The binder covers a surface where a helix runs through a short loop into a β-strand, with hydrophobic side chains lying among charged ones. The target is a ribosomal protein eL8/eL30/eS12/Gadd45 domain-containing protein from a Candidatus Woesearchaeota archaeon, possibly just one domain of it, and the binder is a nanobody. All structures and binding changes here are a computer model's predictions, not observations.

Target sequence: MKELKSLIEKGQVTVGTDLTLKNLRLGKIEKVLITKNCPADVREEILRFSDEVKIEQIDKTNIELGTICKKPYAISIIGYLKEK

Starting nanobody: QVQLVESGGGLVQAGDSLRLSCAASGRNFSIHDMGWFRQALGKEREFVAVIKSDDGSTYYTDSVKGRFTISRDNAKNTVYLQMNSLKPEDTAVYYCARAILTITTPNVREEDYKYWGQGTQVTVSS

Here is the predicted structure of the unmutated complex.
Amino acid sequence: MKELKSLIEKGQVTVGTDLTLKNLRLGKIEKVLITKNCPADVREEILRFSDEVKIEQIDKTNIELGTICKKPYAISIIGYLKEK
Amino acid sequence: QVQLVESGGGLVQAGDSLRLSCAASGRNFSIHDMGWFRQALGKEREFVAVIKSDDGSTYYTDSVKGRFTISRDNAKNTVYLQMNSLKPEDTAVYYCARAILTITTPNVREEDYKYWGQGTQVTVSS
């Protein structure tokens, strides 16, 4: 988790639902983090990729994840991009 | 399509050991947490053990700690349950299960698992 700020700065992750889902559909994501309070409909969409992509639920709220990422808004989802 | 097939069950005496195997089909075995559950006659299915995909850490229900060991072989798409010092109370049908996602806390609830094997009977006589 502490590497997450560095990965964001390097453009190695997607932040938020729409961008993460877009990249999941393109096959560019190797792992997804979701918060424990991720909305149920979003969670269901992410779980459709569970056979292909590792999906981890962390013991953090979306407010807490936003703070870890040094953002002034809540973040429910982070996507880790595959290496080129 | 994911299929889980348990094997290794049987009739043993109290104090004996038994090793269960679960062969998983499908892709990406190594990215999924795997668990064992058991159901004794007339009881609800209960959690036994889980092995996490991320760091290989394991978690056990209290009644089997120190006696049972869960392990996995990602090259063979197989998860194992080594059961030592078996007791009559361990008599049950043992089920292998695959979790849908990884949770920071152990996946100890049935609802954390979507894919289930058909089970293998373990009977421990006194």

Residues are numbered sequentially along each chain, not by an antibody scheme. At the start, the nanobody's CDR3 loop pairs with the target strand at I55 and Q57, while CDR1 lies near target S50 to K54. Every mutation is in the nanobody, and each candidate is built on and compared with the baseline, the best design so far.

## Candidate 1

What happens with I31→T + Y115→R?

Result: The pair is predicted to be damaging. In the baseline, CDR1's I31 rests against target V53 and K54, and CDR3's Y115 grazes target D51. Threonine offers less hydrophobic surface, which may matter, but the candidate cannot be placed reliably on the target and neither mutation can be singled out.

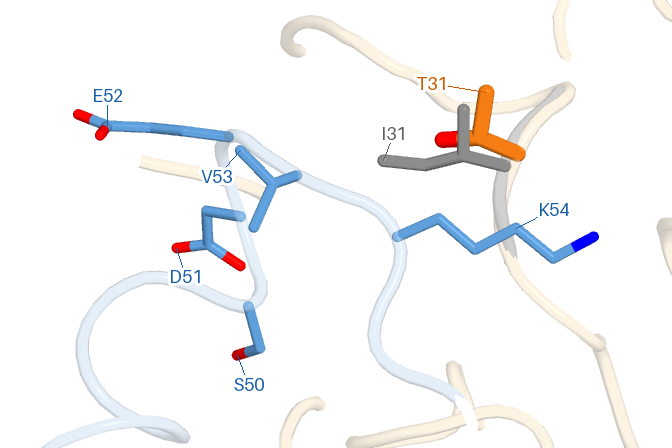
I31→T beside target S50 to K54, with the old side chain gray, the new one orange and the target's residues blue. Each close-up shows one of several predicted models, with close polar atoms joined by dashes; the description keeps to bonds found in a majority of the models.

## Candidate 2

How does CDR3 respond to T104→S + N107→Y?

Result: These mutations are predicted to be tolerated, leaving binding about the same. Serine keeps the backbone pairing with target Q57 and adds a hydrogen bond to that residue's backbone, but loses threonine's contact with target I58. Position 107 makes no lasting contact either way, while binder N28 gains a hydrogen bond to target E52. The gains and loss may cancel, and the baseline stays.

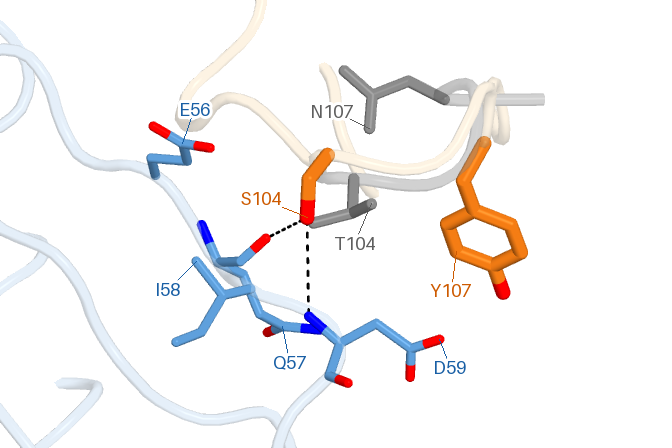
T104→S + N107→Y, shown with target E56 to D59.

## Candidate 3

What does L101→Q do in CDR3?

Result: This mutation is predicted to be damaging. The leucine nestles against target L47 and I55, bridging helix and strand. With glutamine, no dependable binding arrangement emerges. Its size is similar, so the likely problem is a polar amide on a hydrophobic patch.

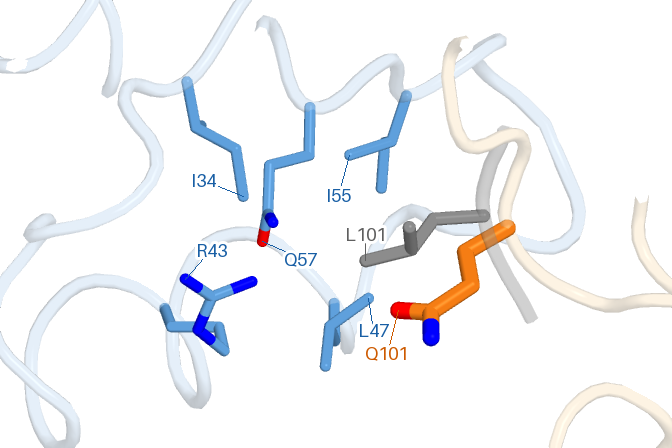
L101→Q with target I34, R43, L47, I55 and Q57.

## Candidate 4

What comes of N28→Y in CDR1?

Result: The swap is predicted to be neutral. Asparagine's hydrogen bond to the backbone of target D51 gives way to a tyrosine lying against target D51 and E52, and binder I31 now also reaches target E52. Surface contact seems to make up for the lost bond without adding more, so the baseline keeps N28.

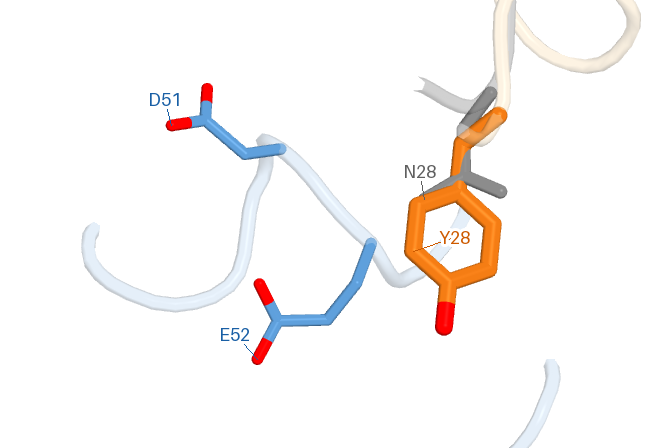
N28→Y next to target D51 and E52.

## Candidate 5

How does R98→N + L101→E + Y115→I fare in CDR3?

Result: Together they are predicted to be damaging. The mutations remove R98's salt bridge to target D51 and Y115's faint contact with it, and put a charge where L101 meets target L47 and I55. The candidate's position is uncertain. Either the lost bridge or the new charge could account for the outcome.

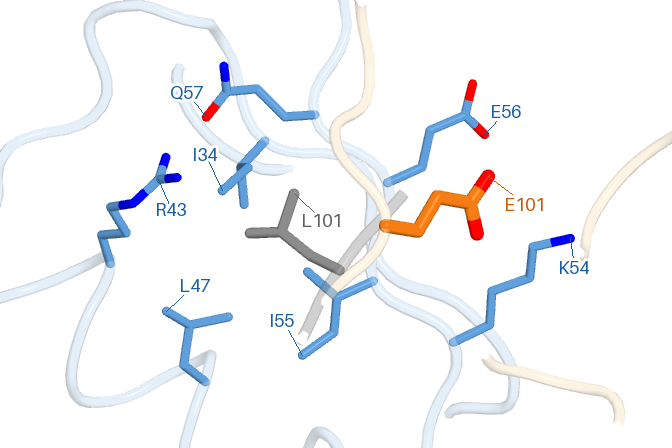
L101→E, laid onto the earlier design's pose, with target I34, R43, L47 and K54 to Q57.

## Candidate 6

What is the effect of I31→A + T104→R?

Result: A damaging effect is predicted. Alanine removes most of the side chain that meets target V53 and K54. Arginine brings length and charge where T104 pairs with target Q57 and touches I58. With no trustworthy model of the complex, the two effects cannot be separated.

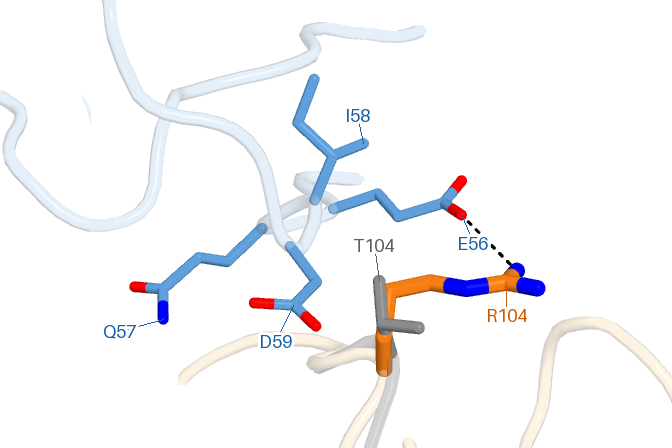
T104→R alongside target E56 to D59.

## Candidate 7

What follows from H32→K in CDR1?

Result: Lysine is predicted to be damaging here. The histidine hydrogen-bonds to the backbone of target S50 and leans on target D51. A positive charge might seem suited to that aspartate, yet the candidate finds no clear placement. The compact ring probably provides a fit that a flexible chain cannot.

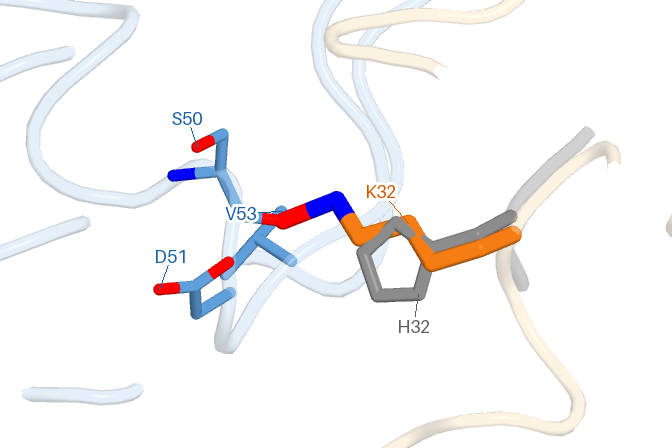
H32→K near target S50, D51 and V53.

## Candidate 8

What does S53→W do in CDR2?

Result: The change is predicted to be damaging. Binder S53 only brushes target K54, and the tryptophan version cannot be positioned with confidence. A light contact need not mean spare room, and the large ring may crowd the lysine or the neighbouring binder loops.

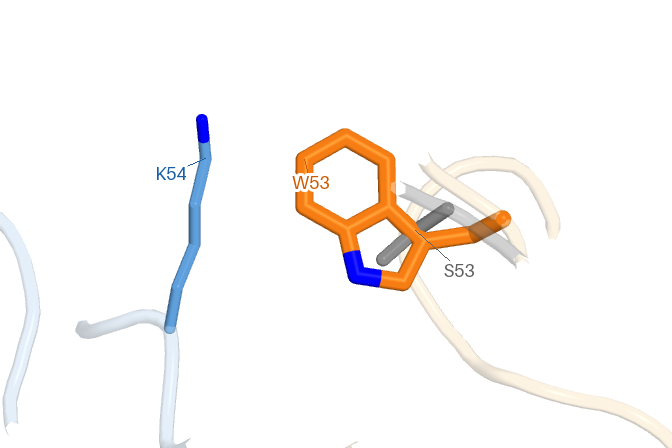
S53→W facing target K54.

## Candidate 9

What happens with I31→N + I100→M + Y115→R?

Result: This combination is predicted to be damaging. It turns polar the residue lying on target V53 and K54, changes the one touching target L47, and replaces the tyrosine near target D51. The new contacts are unclear. Losing I31 is a feature shared with candidates 1 and 6, which casts suspicion on it without isolating it.

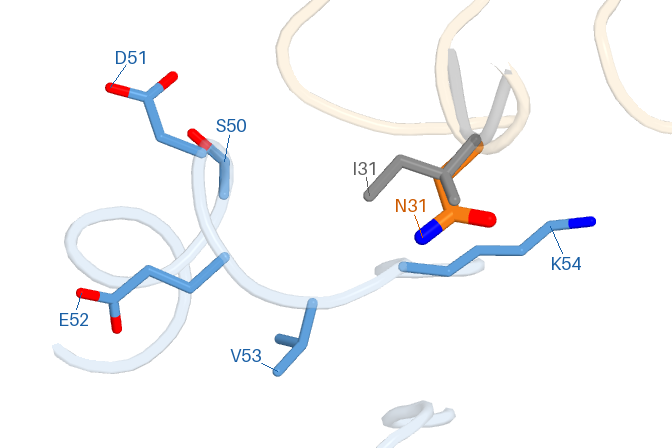
I31→N with target S50 to K54.

## Candidate 10

How does CDR3 take I100→Y + I103→L?

Result: The pair is predicted to be advantageous and becomes the baseline. Where I100 sat against target L47, tyrosine only skims L47 and S50. At binder position 103, a glancing contact with target Q57 becomes a firmer one, while binder T102 loses its contact with target E56. Leucine's different branching may fit the strand better, but the contacts do not clearly explain the gain or assign it to one mutation.

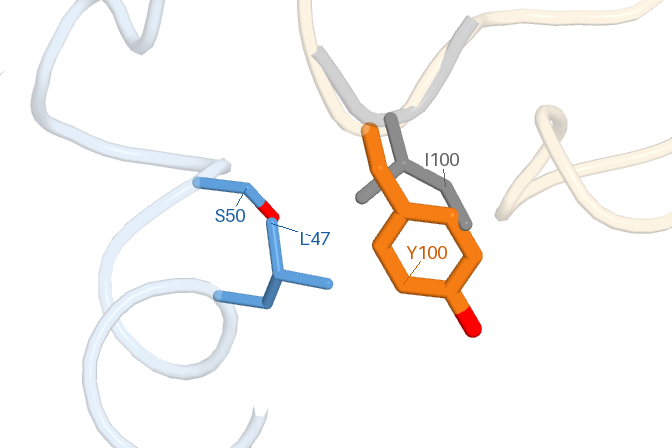
I100→Y beside target L47 and S50.

## Candidate 11

What comes of R27→E + T102→F + K114→H?

Result: The set is predicted to be severely damaging. In this baseline, CDR1's R27 forms a salt bridge with target E52, and CDR3's K114 forms one with target D51 while hydrogen-bonding to S50. The mutations reverse the first charge and largely remove the second. They also add a bulky ring where T102 pairs with target I55 and Q57. No reliable complex emerges, and any of these could contribute.

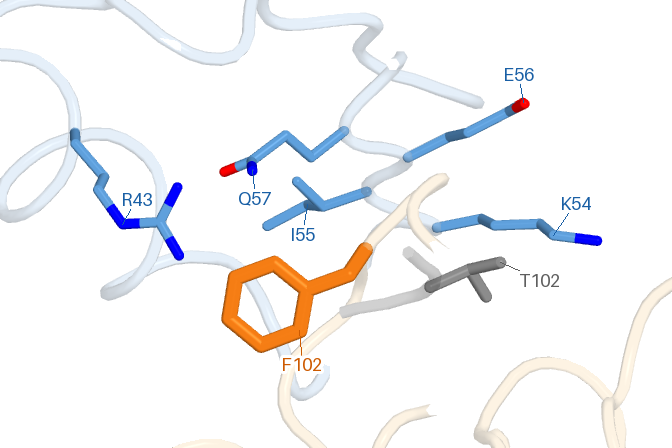
T102→F, laid onto the earlier design's pose, with target R43 and K54 to Q57.

## Candidate 12

What is the effect of L101→S?

Result: Serine is predicted to be damaging. It is too short to cover target L47 and I55 as leucine does, and the candidate's placement becomes doubtful. Taken with glutamine in candidate 3, this suggests that the position needs a sizeable nonpolar side chain.

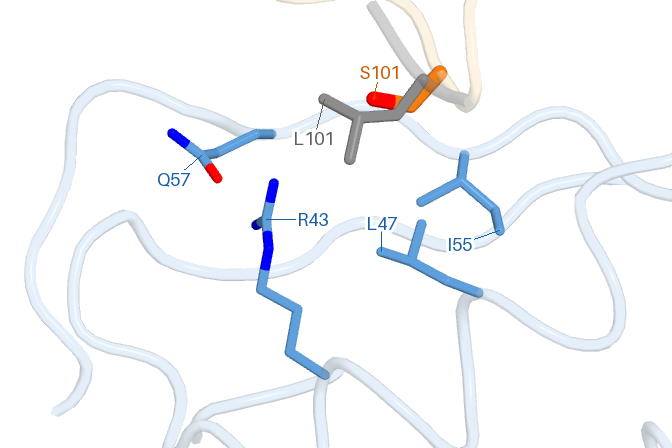
L101→S with target R43, L47, I55 and Q57.

## Candidate 13

How does K114→R fare?

Result: Though conservative, the mutation is predicted to be damaging. Arginine keeps both the hydrogen bond to target S50 and the salt bridge to D51, and binder T102 even regains its contact with target E56. The contacts do not explain the loss, though lysine's smaller tip may fit more easily.

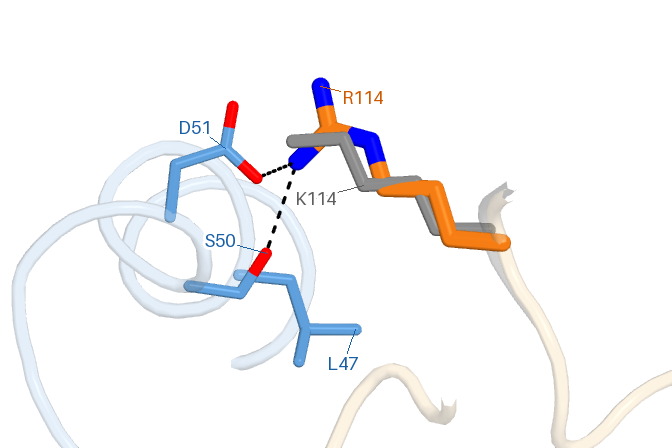
K114→R near target L47, S50 and D51.

## Candidate 14

What does T104→P do?

Result: Proline is predicted to be advantageous and joins the baseline. The threonine pairs with the backbone of target Q57, hydrogen-bonds to the backbone of target D59 and touches that residue. Proline, which has no backbone NH, gives up those bonds and lies against Q57 and D59 instead. Binder T102 gains a hydrogen bond to target K54 and contact with E56. The rigid ring may hold CDR3 in a shape that suits the strand.

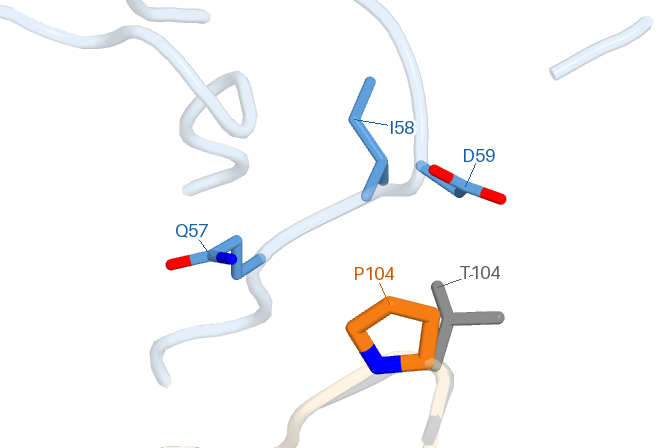
T104→P against target Q57, I58 and D59.

## Candidate 15

What follows from K52→R + L101→M + D112→E?

Result: The prediction is advantageous, and all three mutations are carried forward. Methionine keeps leucine's contacts with target L47 and I55 and extends to target I34 and R43. Binder positions 52 in CDR2 and 112 in CDR3 have no persistent target contact before or after. The longer, flexible nonpolar chain is thus the likeliest source of the gain, although it is not tested alone.

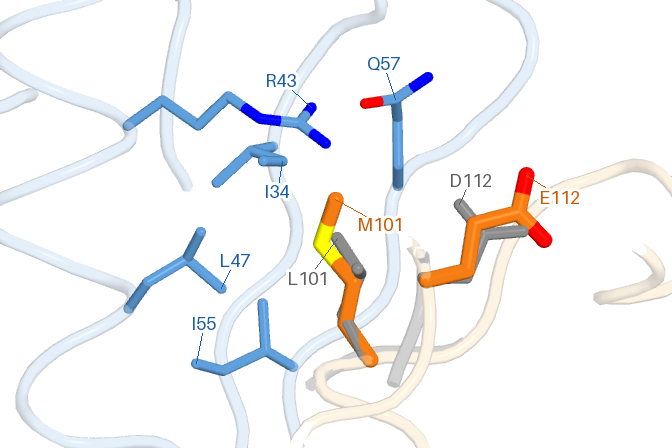
L101→M + D112→E, shown with target I34, R43, L47, I55 and Q57.

## Candidate 16

What happens with I31→V + P104→E + Y115→W?

Result: These changes are predicted to be strongly damaging. Valine trims the side chain on target V53 and K54. Glutamate replaces the proline, now resting on target Q57, I58 and D59, and could repel that aspartate. Tryptophan lacks the hydroxyl of Y115, which in this baseline touches and hydrogen-bonds to target D51. The binding arrangement is unresolved, so the cost cannot be divided among them.

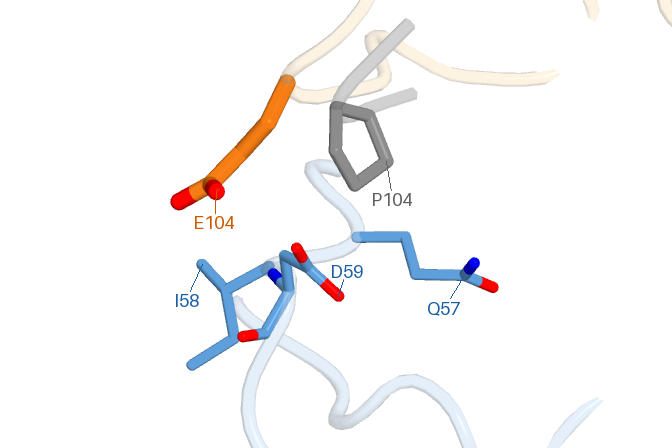
P104→E beside target Q57, I58 and D59.

## Candidate 17

How does the interface respond to T102→M?

Result: Methionine at this position is predicted to be damaging. Backbone pairing with target I55 and Q57 survives, as does contact with E56, but the hydrogen bond to target K54 disappears. Binder S53 also loses its bond to that lysine. Binder D54 no longer sits close to the like-charged target E56, but any relief seems too small to compensate. Threonine's hydroxyl probably helps organize this polar spot.

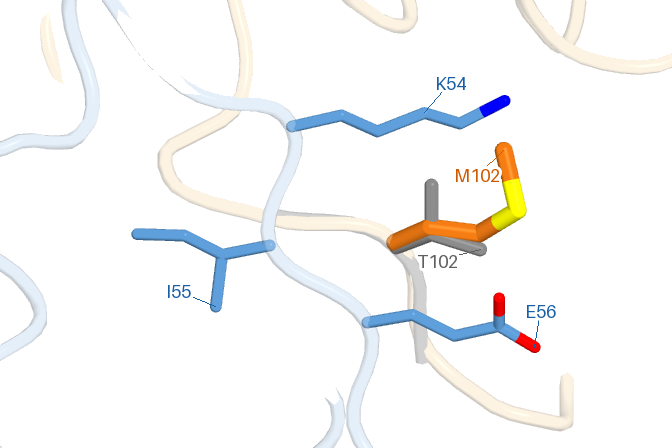
T102→M with target K54, I55 and E56.

## Candidate 18

What comes of R98→P + Y100→L?

Result: The pair is predicted to be damaging. Proline abandons the salt bridge to target D51, while leucine, like the tyrosine, only grazes target L47 and S50, adding a faint touch on I55. Binder N28 loses its hydrogen bond to the backbone of target D51. Binder R27 gains contact with that aspartate, and binder D54 is no longer near target E56. The weakened hold on D51 is a plausible cause, though neither mutation is isolated.

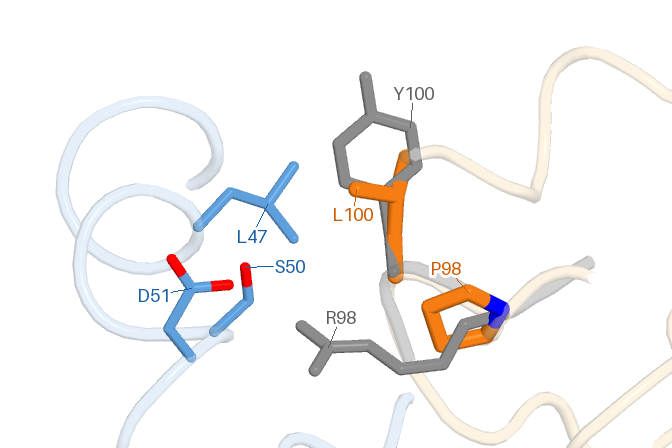
Y100→L + R98→P near target L47, S50 and D51.

## What this target wants

The best design is candidate 15, which carries K52→R + I100→Y + L101→M + I103→L + T104→P + D112→E. It is predicted to bind far better than the starting nanobody, with a confidently modelled interface.

Final nanobody: QVQLVESGGGLVQAGDSLRLSCAASGRNFSIHDMGWFRQALGKEREFVAVIRSDDGSTYYTDSVKGRFTISRDNAKNTVYLQMNSLKPEDTAVYYCARAYMTLPTPNVREEEYKYWGQGTQVTVSS

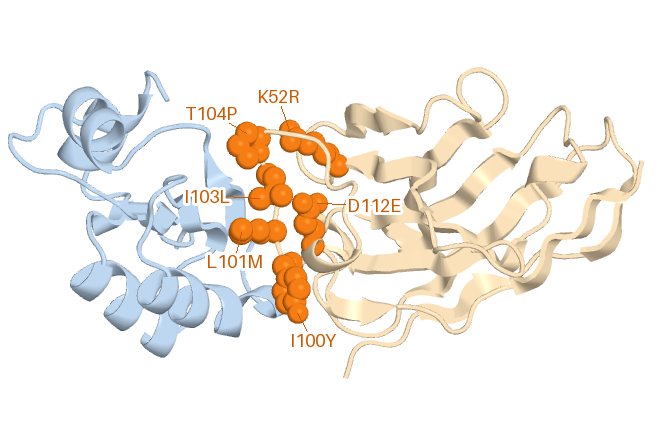
The whole final complex, with the target pale blue, the binder pale orange and side chains that differ from the start as orange spheres.

The predictions favor a CDR3 that pairs its backbone with target I55 and Q57 and places a long nonpolar side chain at binder position 101, where methionine spans target I34, R43, L47 and I55. Along the strand, they favor threonine at binder position 102 to hydrogen-bond with target K54, and proline at 104 against target Q57 to D59. Binder Y100 and L103 are favored as a pair.

Target D51 is the polar anchor. The favored design surrounds it with salt bridges from binder R98 and K114, a hydrogen bond from Y115 and the ring of H32, while binder N28 bonds to its backbone and tolerates a change to tyrosine. Binder I31, on target V53 and K54, seems worth keeping, though it is only ever changed alongside other positions.

The clearest things to avoid in the binder, according to the predictions, are polar residues at 101, methionine at 102, tryptophan at 53, lysine at 32 and arginine at 114. On the weaker evidence of combined mutations, they also argue against charged residues at 104 and against removing the positive charges that face target D51 and E52.